# Side-chain substitutions in a minibinder against a MarR family regulator

The target was a MarR family transcriptional regulator from Pseudomonadota.

Target sequence: MASEDDKSVANRLFFRLFQVSNILQKQTISEVGLTTVQWAVLGALSRQGFEEGISFNALTEYLVVSRQSLDGVLKRLERDAHVERIPHPDDKRARIILLTRQGRAFWESLQPRIHEFYRDGLGSFSFDETVSLLHYLNKLQHDLEHTAPSAKEETTETR

Starting binder sequence: GPFEGLSPEQRARAEKHFREHRAFVQMLIDNAEEFAAGGDPDEYRRQLQGVKDRVQAALDQLLRE

Predicted starting complex, target first:
């Protein structure tokens, strides 16, 4: 059972995550010129193992974003010729999302700015601290994705 | 030392944490080519091995105490 102090820390932690995500969005736009979702899409599609593309549904799951948000970003990236969507060879209702050659060149041209952004954003972190934070975020994501509704029914209490 | 005063339950949680952390760092090492993304995978492996060694040292200290 969580103590009072544990609940207070948890509340502060989740609120801090909310604030940090908003700051990250703002700084990514100002320093790199991408929204966080644009950055995440280009980064994901550039990964080794994604060269043959990825389905729309798999990409939404990988990025943990809404379908509406991803579709809007993909439309913009398609307009810029950085991304293309093609029919899945075995299921015409499915779409495979690919980084174009132009999109890969664009992503590569951004790498110096992105690396500088990482250095600046983690400037007070040691490498060990960065790896530890990554591990903790991975644990948190796993736990949040596996939350279940409380089995406990609301009890009637007289105050 | 740094783990003095931990209850048996707290010690068990710390041990589980360090073992999980070590496993996570090993996964990064095993996939260094992918996670180096345009960098030098050998440099990333070396840095991550350092992190793993320090996590192992913390685990060893916990088990001694």
């Amino acid at each position: 059972m969580a103590s009072e102090d544990d609940k207070s820390v948890a509340n502060r932690l989740f609120f801090r995550l909310f604030q940090v995500s908003n700051i990250l969005q703002k700084q990514t736009i100002s320093e790199v010129g991408l929204t966080t979702v644009q950055w995440a899409v280009l980064g994901a599609l550039s990964r080794q193992g994604f060269e043959e593309g990825i389905s729309f549904n798999a990409l939404t799951e990988y990025l943990v974003v809404s379908r509406q948000s991803l579709d809007g970003v993909l439309k913009r990236l398609e307009r810029d010729a950085h991304v293309e969507r093609i029919p899945h060879p075995d299921d015409k209702r499915a779409r495979i999302i690919l980084l174009t050659r132009q999109g890969r060149a664009f992503w590569e041209s951004l790498q110096p700015r992105i690396h500088e952004f990482y250095r600046d954003g983690l400037g007070s972190f040691s490498f060990d601290e960065t790896v530890s934070l990554l591990h903790y975020l991975n644990k948190l994501q796993h736990d949040l994705e596996h939350t279940a509704p409380s089995a406990k029914e609301e009890t009637t209490e007289t105050r | 030392g740094p783990f003095e005063g931990l209850s048996p339950e707290q010690r068990a949680r710390a041990e589980k944490h360090f073992r999980e952390h070590r496993a996570f760092v090993q996964m990064l090492i095993d996939n260094a080519e992918e996670f180096a993304a345009g960098g030098d995978p050998d440099e990333y492996r070396r840095q991550l091995q350092g992190v793993k060694d320090r996590v192992q040292a913390a685990l060893d200290q916990l088990l001694r105490e």

All structures and binding effects described here were computed, and none was measured experimentally.

## The middle and edges of the interface

Step 1 was H21T + F24W on the binder's first helix, written from here on as H21→T + F24→W. H21 had hydrogen-bonded to target S132 and rested against H135, while F24 had lain across target L134, H135 and N138. Together the substitutions brought a steep decline in predicted binding. The variant could not be placed reliably on the target, so neither change could be singled out.

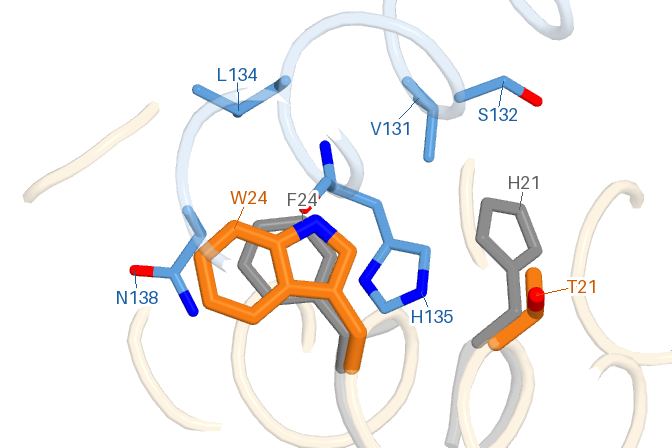
H21→T + F24→W near target S132, L134, H135 and N138, with old side chains gray, new ones orange and target residues blue. Dashes in these pictures mark polar contacts in a single prediction; the text counts only contacts that most of the models share.

Step 2 tried E34→Y + Y44→L. Binder E34 had formed a salt bridge with target R47, and Y44, on the second helix, had no steady partner. The predicted interface was better than the starting one, and both substitutions were carried forward. Y34 leaned on target R47 and hydrogen-bonded to target Y62, L44 reached target F127, and binder H21 gained contact with target V131. Added nonpolar contact at either site may have helped.

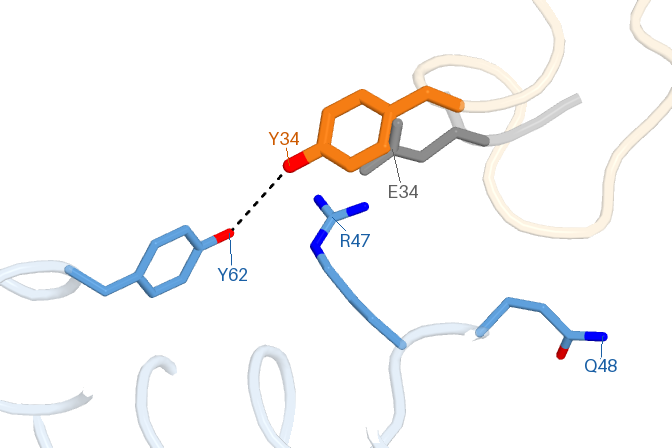
E34→Y beside target R47, Q48 and Y62.

Step 3, H21→N + F24→T, replaced the two rings covering the target helix from V131 to N138. Predicted affinity worsened sharply. No dependable binding mode emerged, perhaps because small polar side chains could not cover that surface.

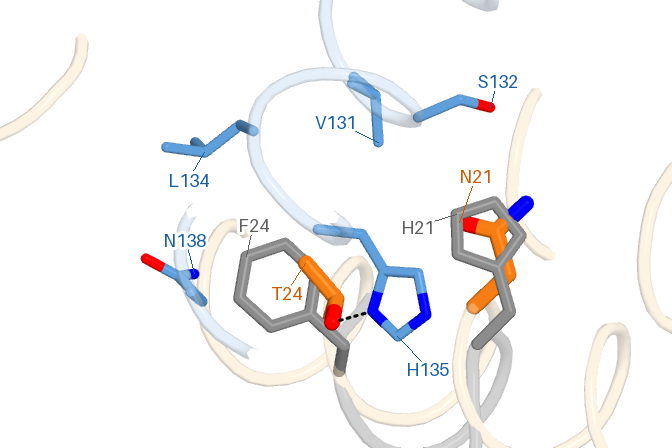
H21→N + F24→T facing target V131, S132, L134, H135 and N138.

Step 4 made Q47→R on the binder's second helix, where glutamine had rested on target F127. The binder ended up with better predicted binding and became the best design so far. Its arginine touched the same ring and found no new partner, so the contacts did not explain the gain, although arginine often pairs well with aromatic rings.

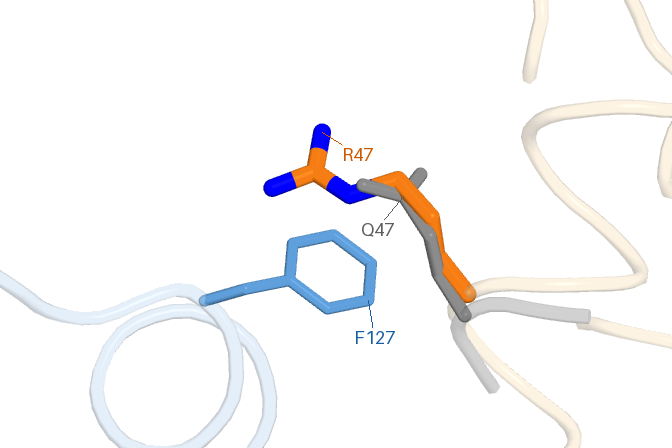
Binder Q47→R next to target F127.

## Around target D128, V131 and S132

Step 5 introduced V25→Y at a first-helix position that had only grazed target V131. The result was a large drop in modelled binding. Tyrosine did settle against V131, but binder H21 lost that contact and its hydrogen bond to target H135, engaging target Y136 instead. Binder H17 lost Y136, and binder K16 came near the like-charged target K139. The bulky ring probably pushed its neighbours out of place.

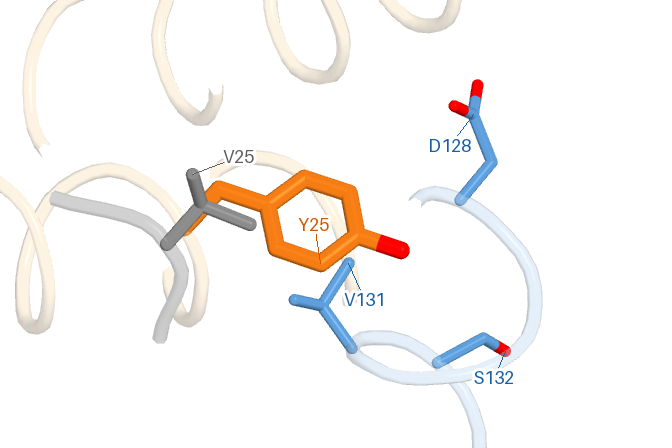
V25→Y near target D128, V131 and S132.

Step 6 combined H21→S + Y34→E. The histidine had touched target V131 and hydrogen-bonded to S132 and H135, and the tyrosine had bonded to target R47 and Y62. The computed interface was far worse than that of the best design so far. E34 recovered its salt bridge with target R47, but S21 merely brushed H135, suggesting that serine was too short to replace the ring.

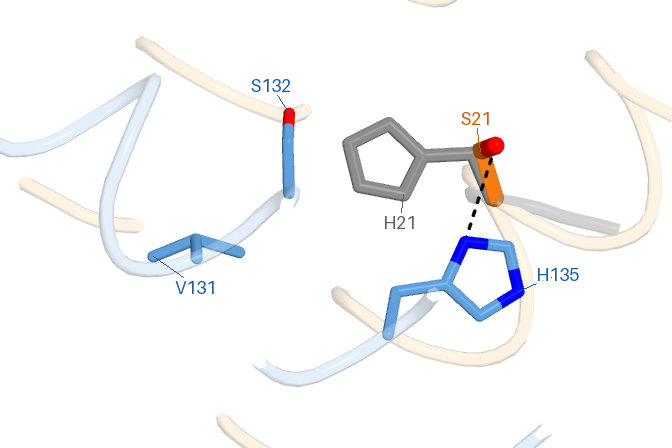
H21→S opposite target V131, S132 and H135.

Step 7, R54→K, changed the second-helix residue that formed a salt bridge with target D128. Predicted affinity worsened. Lysine kept the bridge, yet binder H21 lost its contact with target V131 and its hydrogen bonds to S132 and H135. Charge alone was apparently insufficient, and arginine's reach and shape may have helped position the binder.

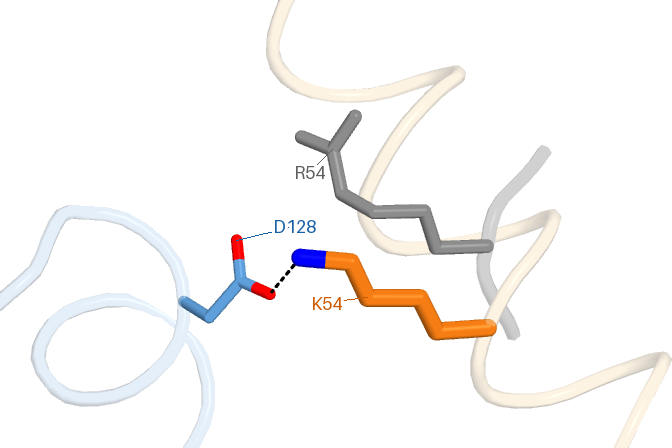
R54→K beside target D128.

## The surfaces around target F127 and H135

Step 8 was E20→G + L48→Y. Binder E20 had paired with target K139, and L48 had sat against target F127. This binder ended up weaker in the prediction. Y48 touched both F127 and V131, but G20 only skimmed target H135, and binder H21 lost its bond to S132. Losing the salt bridge, loosening the helix with glycine or crowding by tyrosine could each have contributed.

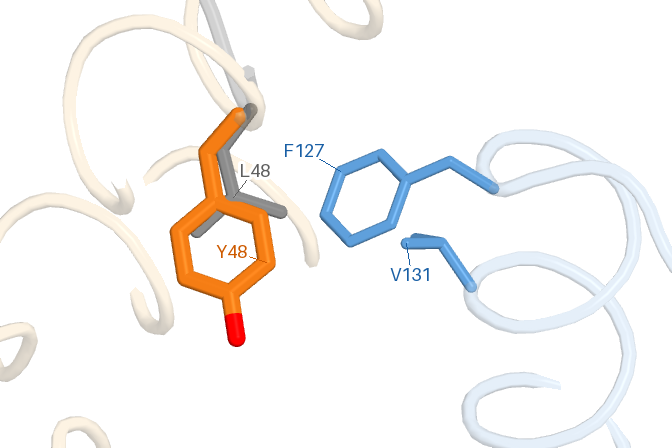
L48→Y near target F127 and V131.

Step 9 made F24→L alone, removing the ring that spanned target L134, H135 and N138. What followed was a large decline in predicted binding. Leucine kept L134 and H135 but missed N138. Binder E20 lost its salt bridge and H21 lost its V131 contact and S132 bond, although binder H17 gained hydrogen bonds to target K139 and, through a backbone contact, H135. The site seemed to need phenylalanine's length and flat shape as well as its hydrophobicity.

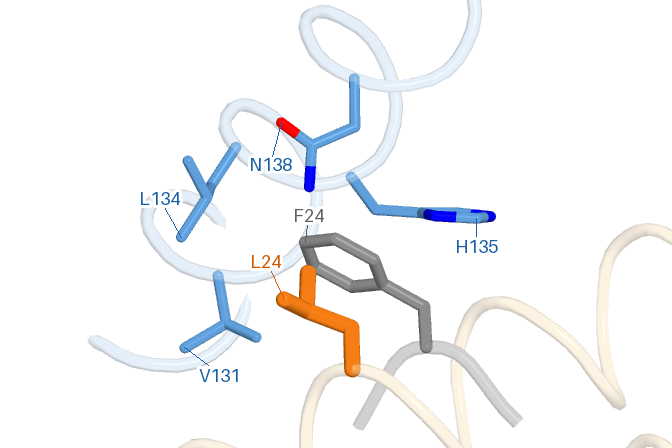
F24→L among target V131, L134, H135 and N138.

Step 10, F24→L + V51→I, repeated that substitution and enlarged a second-helix valine that had touched target F127 and D128. The modelled interface was far poorer than that of the best design so far. There was no trustworthy arrangement to inspect, but isoleucine evidently did not compensate for the missing ring.

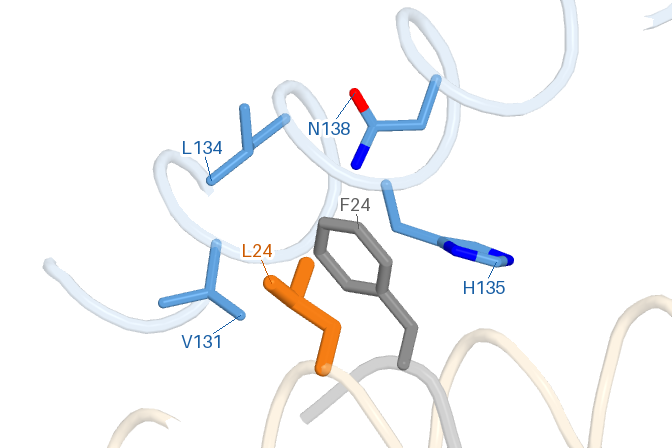
F24→L, one of the paired substitutions, with target V131, L134, H135 and N138.

Step 11, R47→L + R54→V, replaced the binder arginines that had met target F127 and D128, respectively. Expected affinity fell steeply. The complex could not be modelled with confidence, and losing the salt bridge to D128 was one plausible cause.

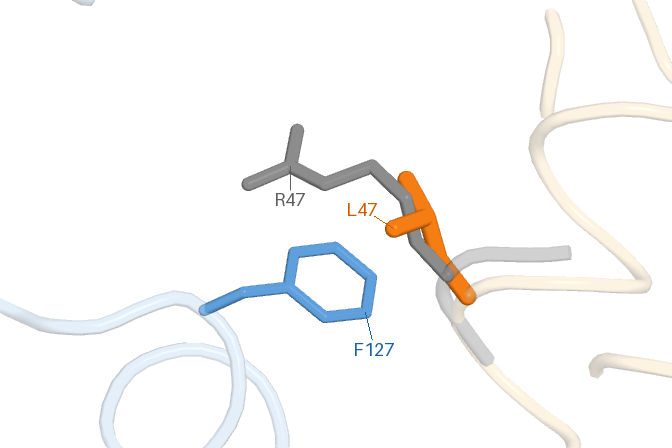
Binder R47→L beside target F127.

Step 12 tried V25→F + L48→Y, where valine had lightly touched target V131 and leucine had contacted target F127. The binder came out far worse in predicted binding. Its placement was uncertain, but the earlier tyrosines at these positions had also accompanied declines, which suggested limited room for rings.

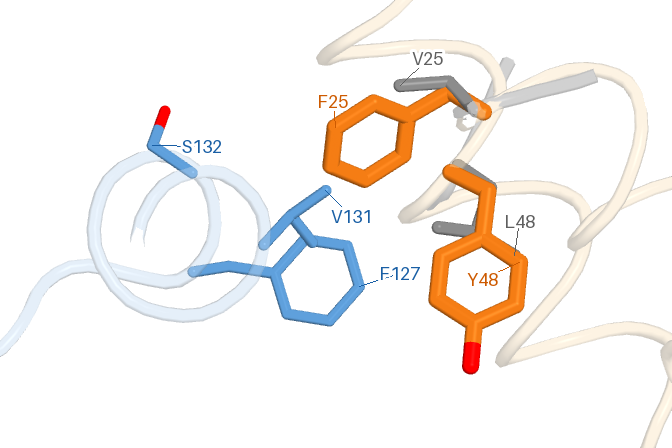
V25→F + L48→Y laid onto the earlier design's pose, near target F127, V131 and S132.

## Along the target helix from V131 to K139

Step 13 introduced H21→Y + Y34→E. Histidine had engaged target V131, S132 and H135, and tyrosine had engaged target R47 and Y62. The pair gave an improvement in predicted binding, and both substitutions were kept. Y21 covered the same residues as histidine and hydrogen-bonded to the backbone of S132, while E34 restored the salt bridge with target R47. This variant differed from that of step 6 only at position 21, so tyrosine clearly outperformed serine, probably by offering both a broad ring and a polar tip. Its advantage over histidine was not isolated.

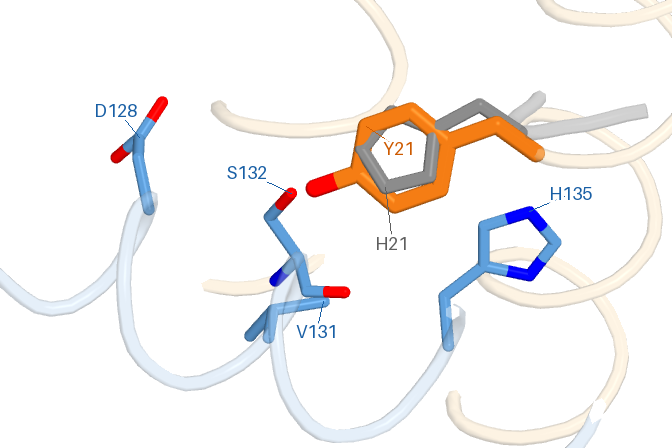
H21→Y near target D128, V131, S132 and H135.

Step 14, E20→D + Y21→I, shortened the partner of target K139 and replaced the ring lying over target V131, S132 and H135. The predicted interface was much worse than that of the best design so far. D20 lost the salt bridge and scarcely reached H135, and I21 retained only H135, though binder F24 picked up V131. Both new side chains probably lacked the necessary reach.

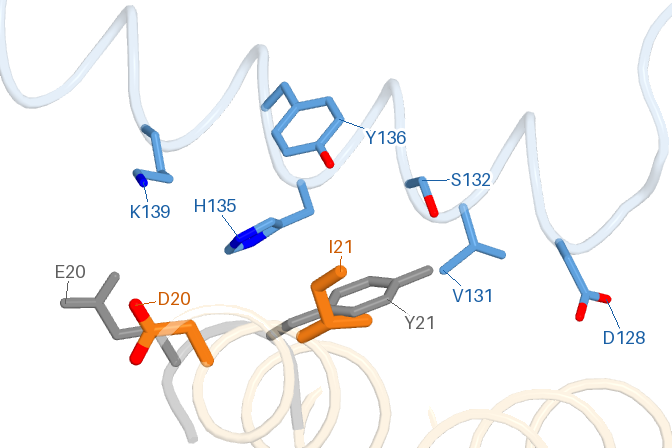
E20→D + Y21→I facing target V131, S132, H135, Y136 and K139.

Step 15 was V25→N + L48→V, at the positions that had grazed target V131 and rested on target F127. Computed affinity dropped greatly. No reliable complex emerged, and either a polar amide beside V131 or a shorter side chain beside F127 might have weakened the nonpolar fit.

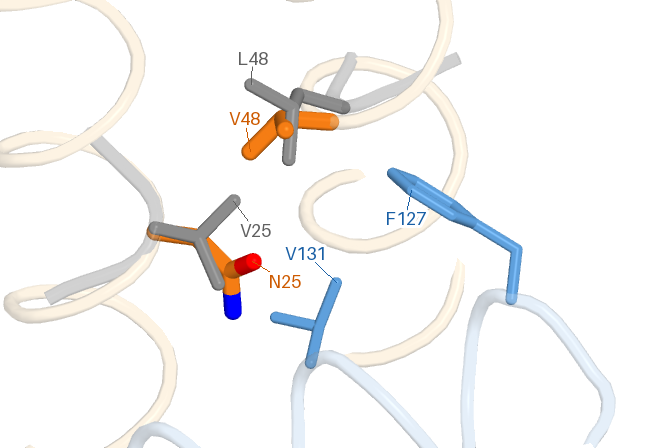
V25→N + L48→V near target F127 and V131.

Step 16 made F24→E, again replacing the ring on target L134, H135 and N138. The binder ended up with far weaker predicted binding. It had no convincing position on the target, probably because a charged carboxylate was a poor substitute for a ring against L134 and H135.

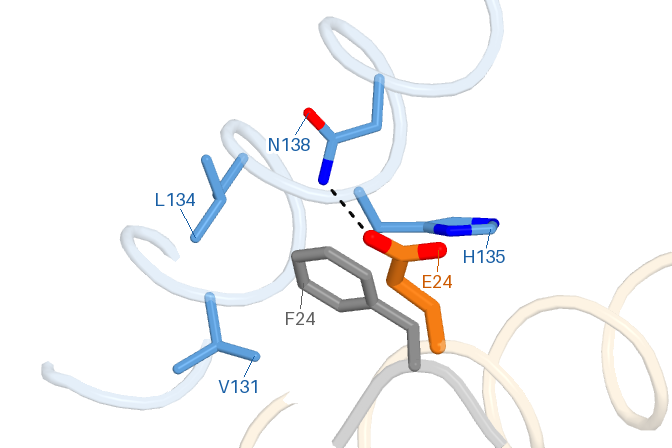
F24→E among target V131, L134, H135 and N138.

## The whole interface

The best design overall came from step 13 and was predicted to bind far better than the start, with a confidently modelled interface. It carried H21→Y + Y44→L + Q47→R, position 34 having returned to glutamate.

Final binder sequence: GPFEGLSPEQRARAEKHFREYRAFVQMLIDNAEEFAAGGDPDELRRRLQGVKDRVQAALDQLLRE

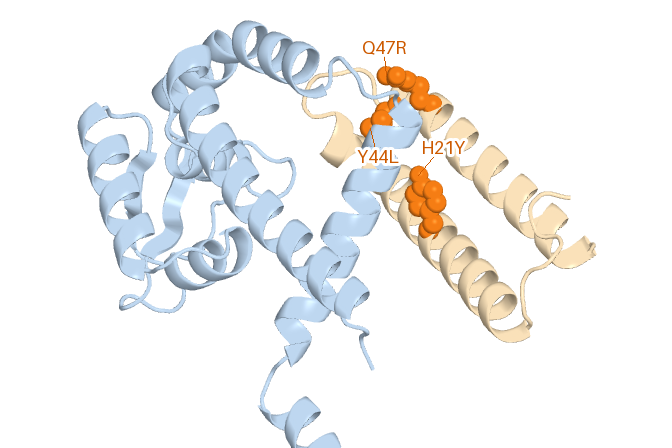
The final complex, with the target pale blue, the binder pale orange and the side chains that differ from the start as orange spheres.

On the binder's first helix, the predictions favored two aromatic rings around target H135: phenylalanine at 24, and tyrosine or histidine at 21, able to hydrogen-bond to target S132. Binder H17 and L28 flanked them, touching target Y136 and L134, but were never varied. On the second helix, the favored design surrounded target F127 with L44, R47, L48 and V51. Salt bridges joined binder E20 to target K139, binder E34 to target R47, and binder R54 to target D128, where arginine was preferred to lysine.

Single substitutions argued against leucine or glutamate at binder position 24 and tyrosine at 25. With less certainty, because the changes came in pairs, the predictions also disfavored nonaromatic residues at 21, shorter side chains at 20, and either enlarging or trimming the leucine at 48.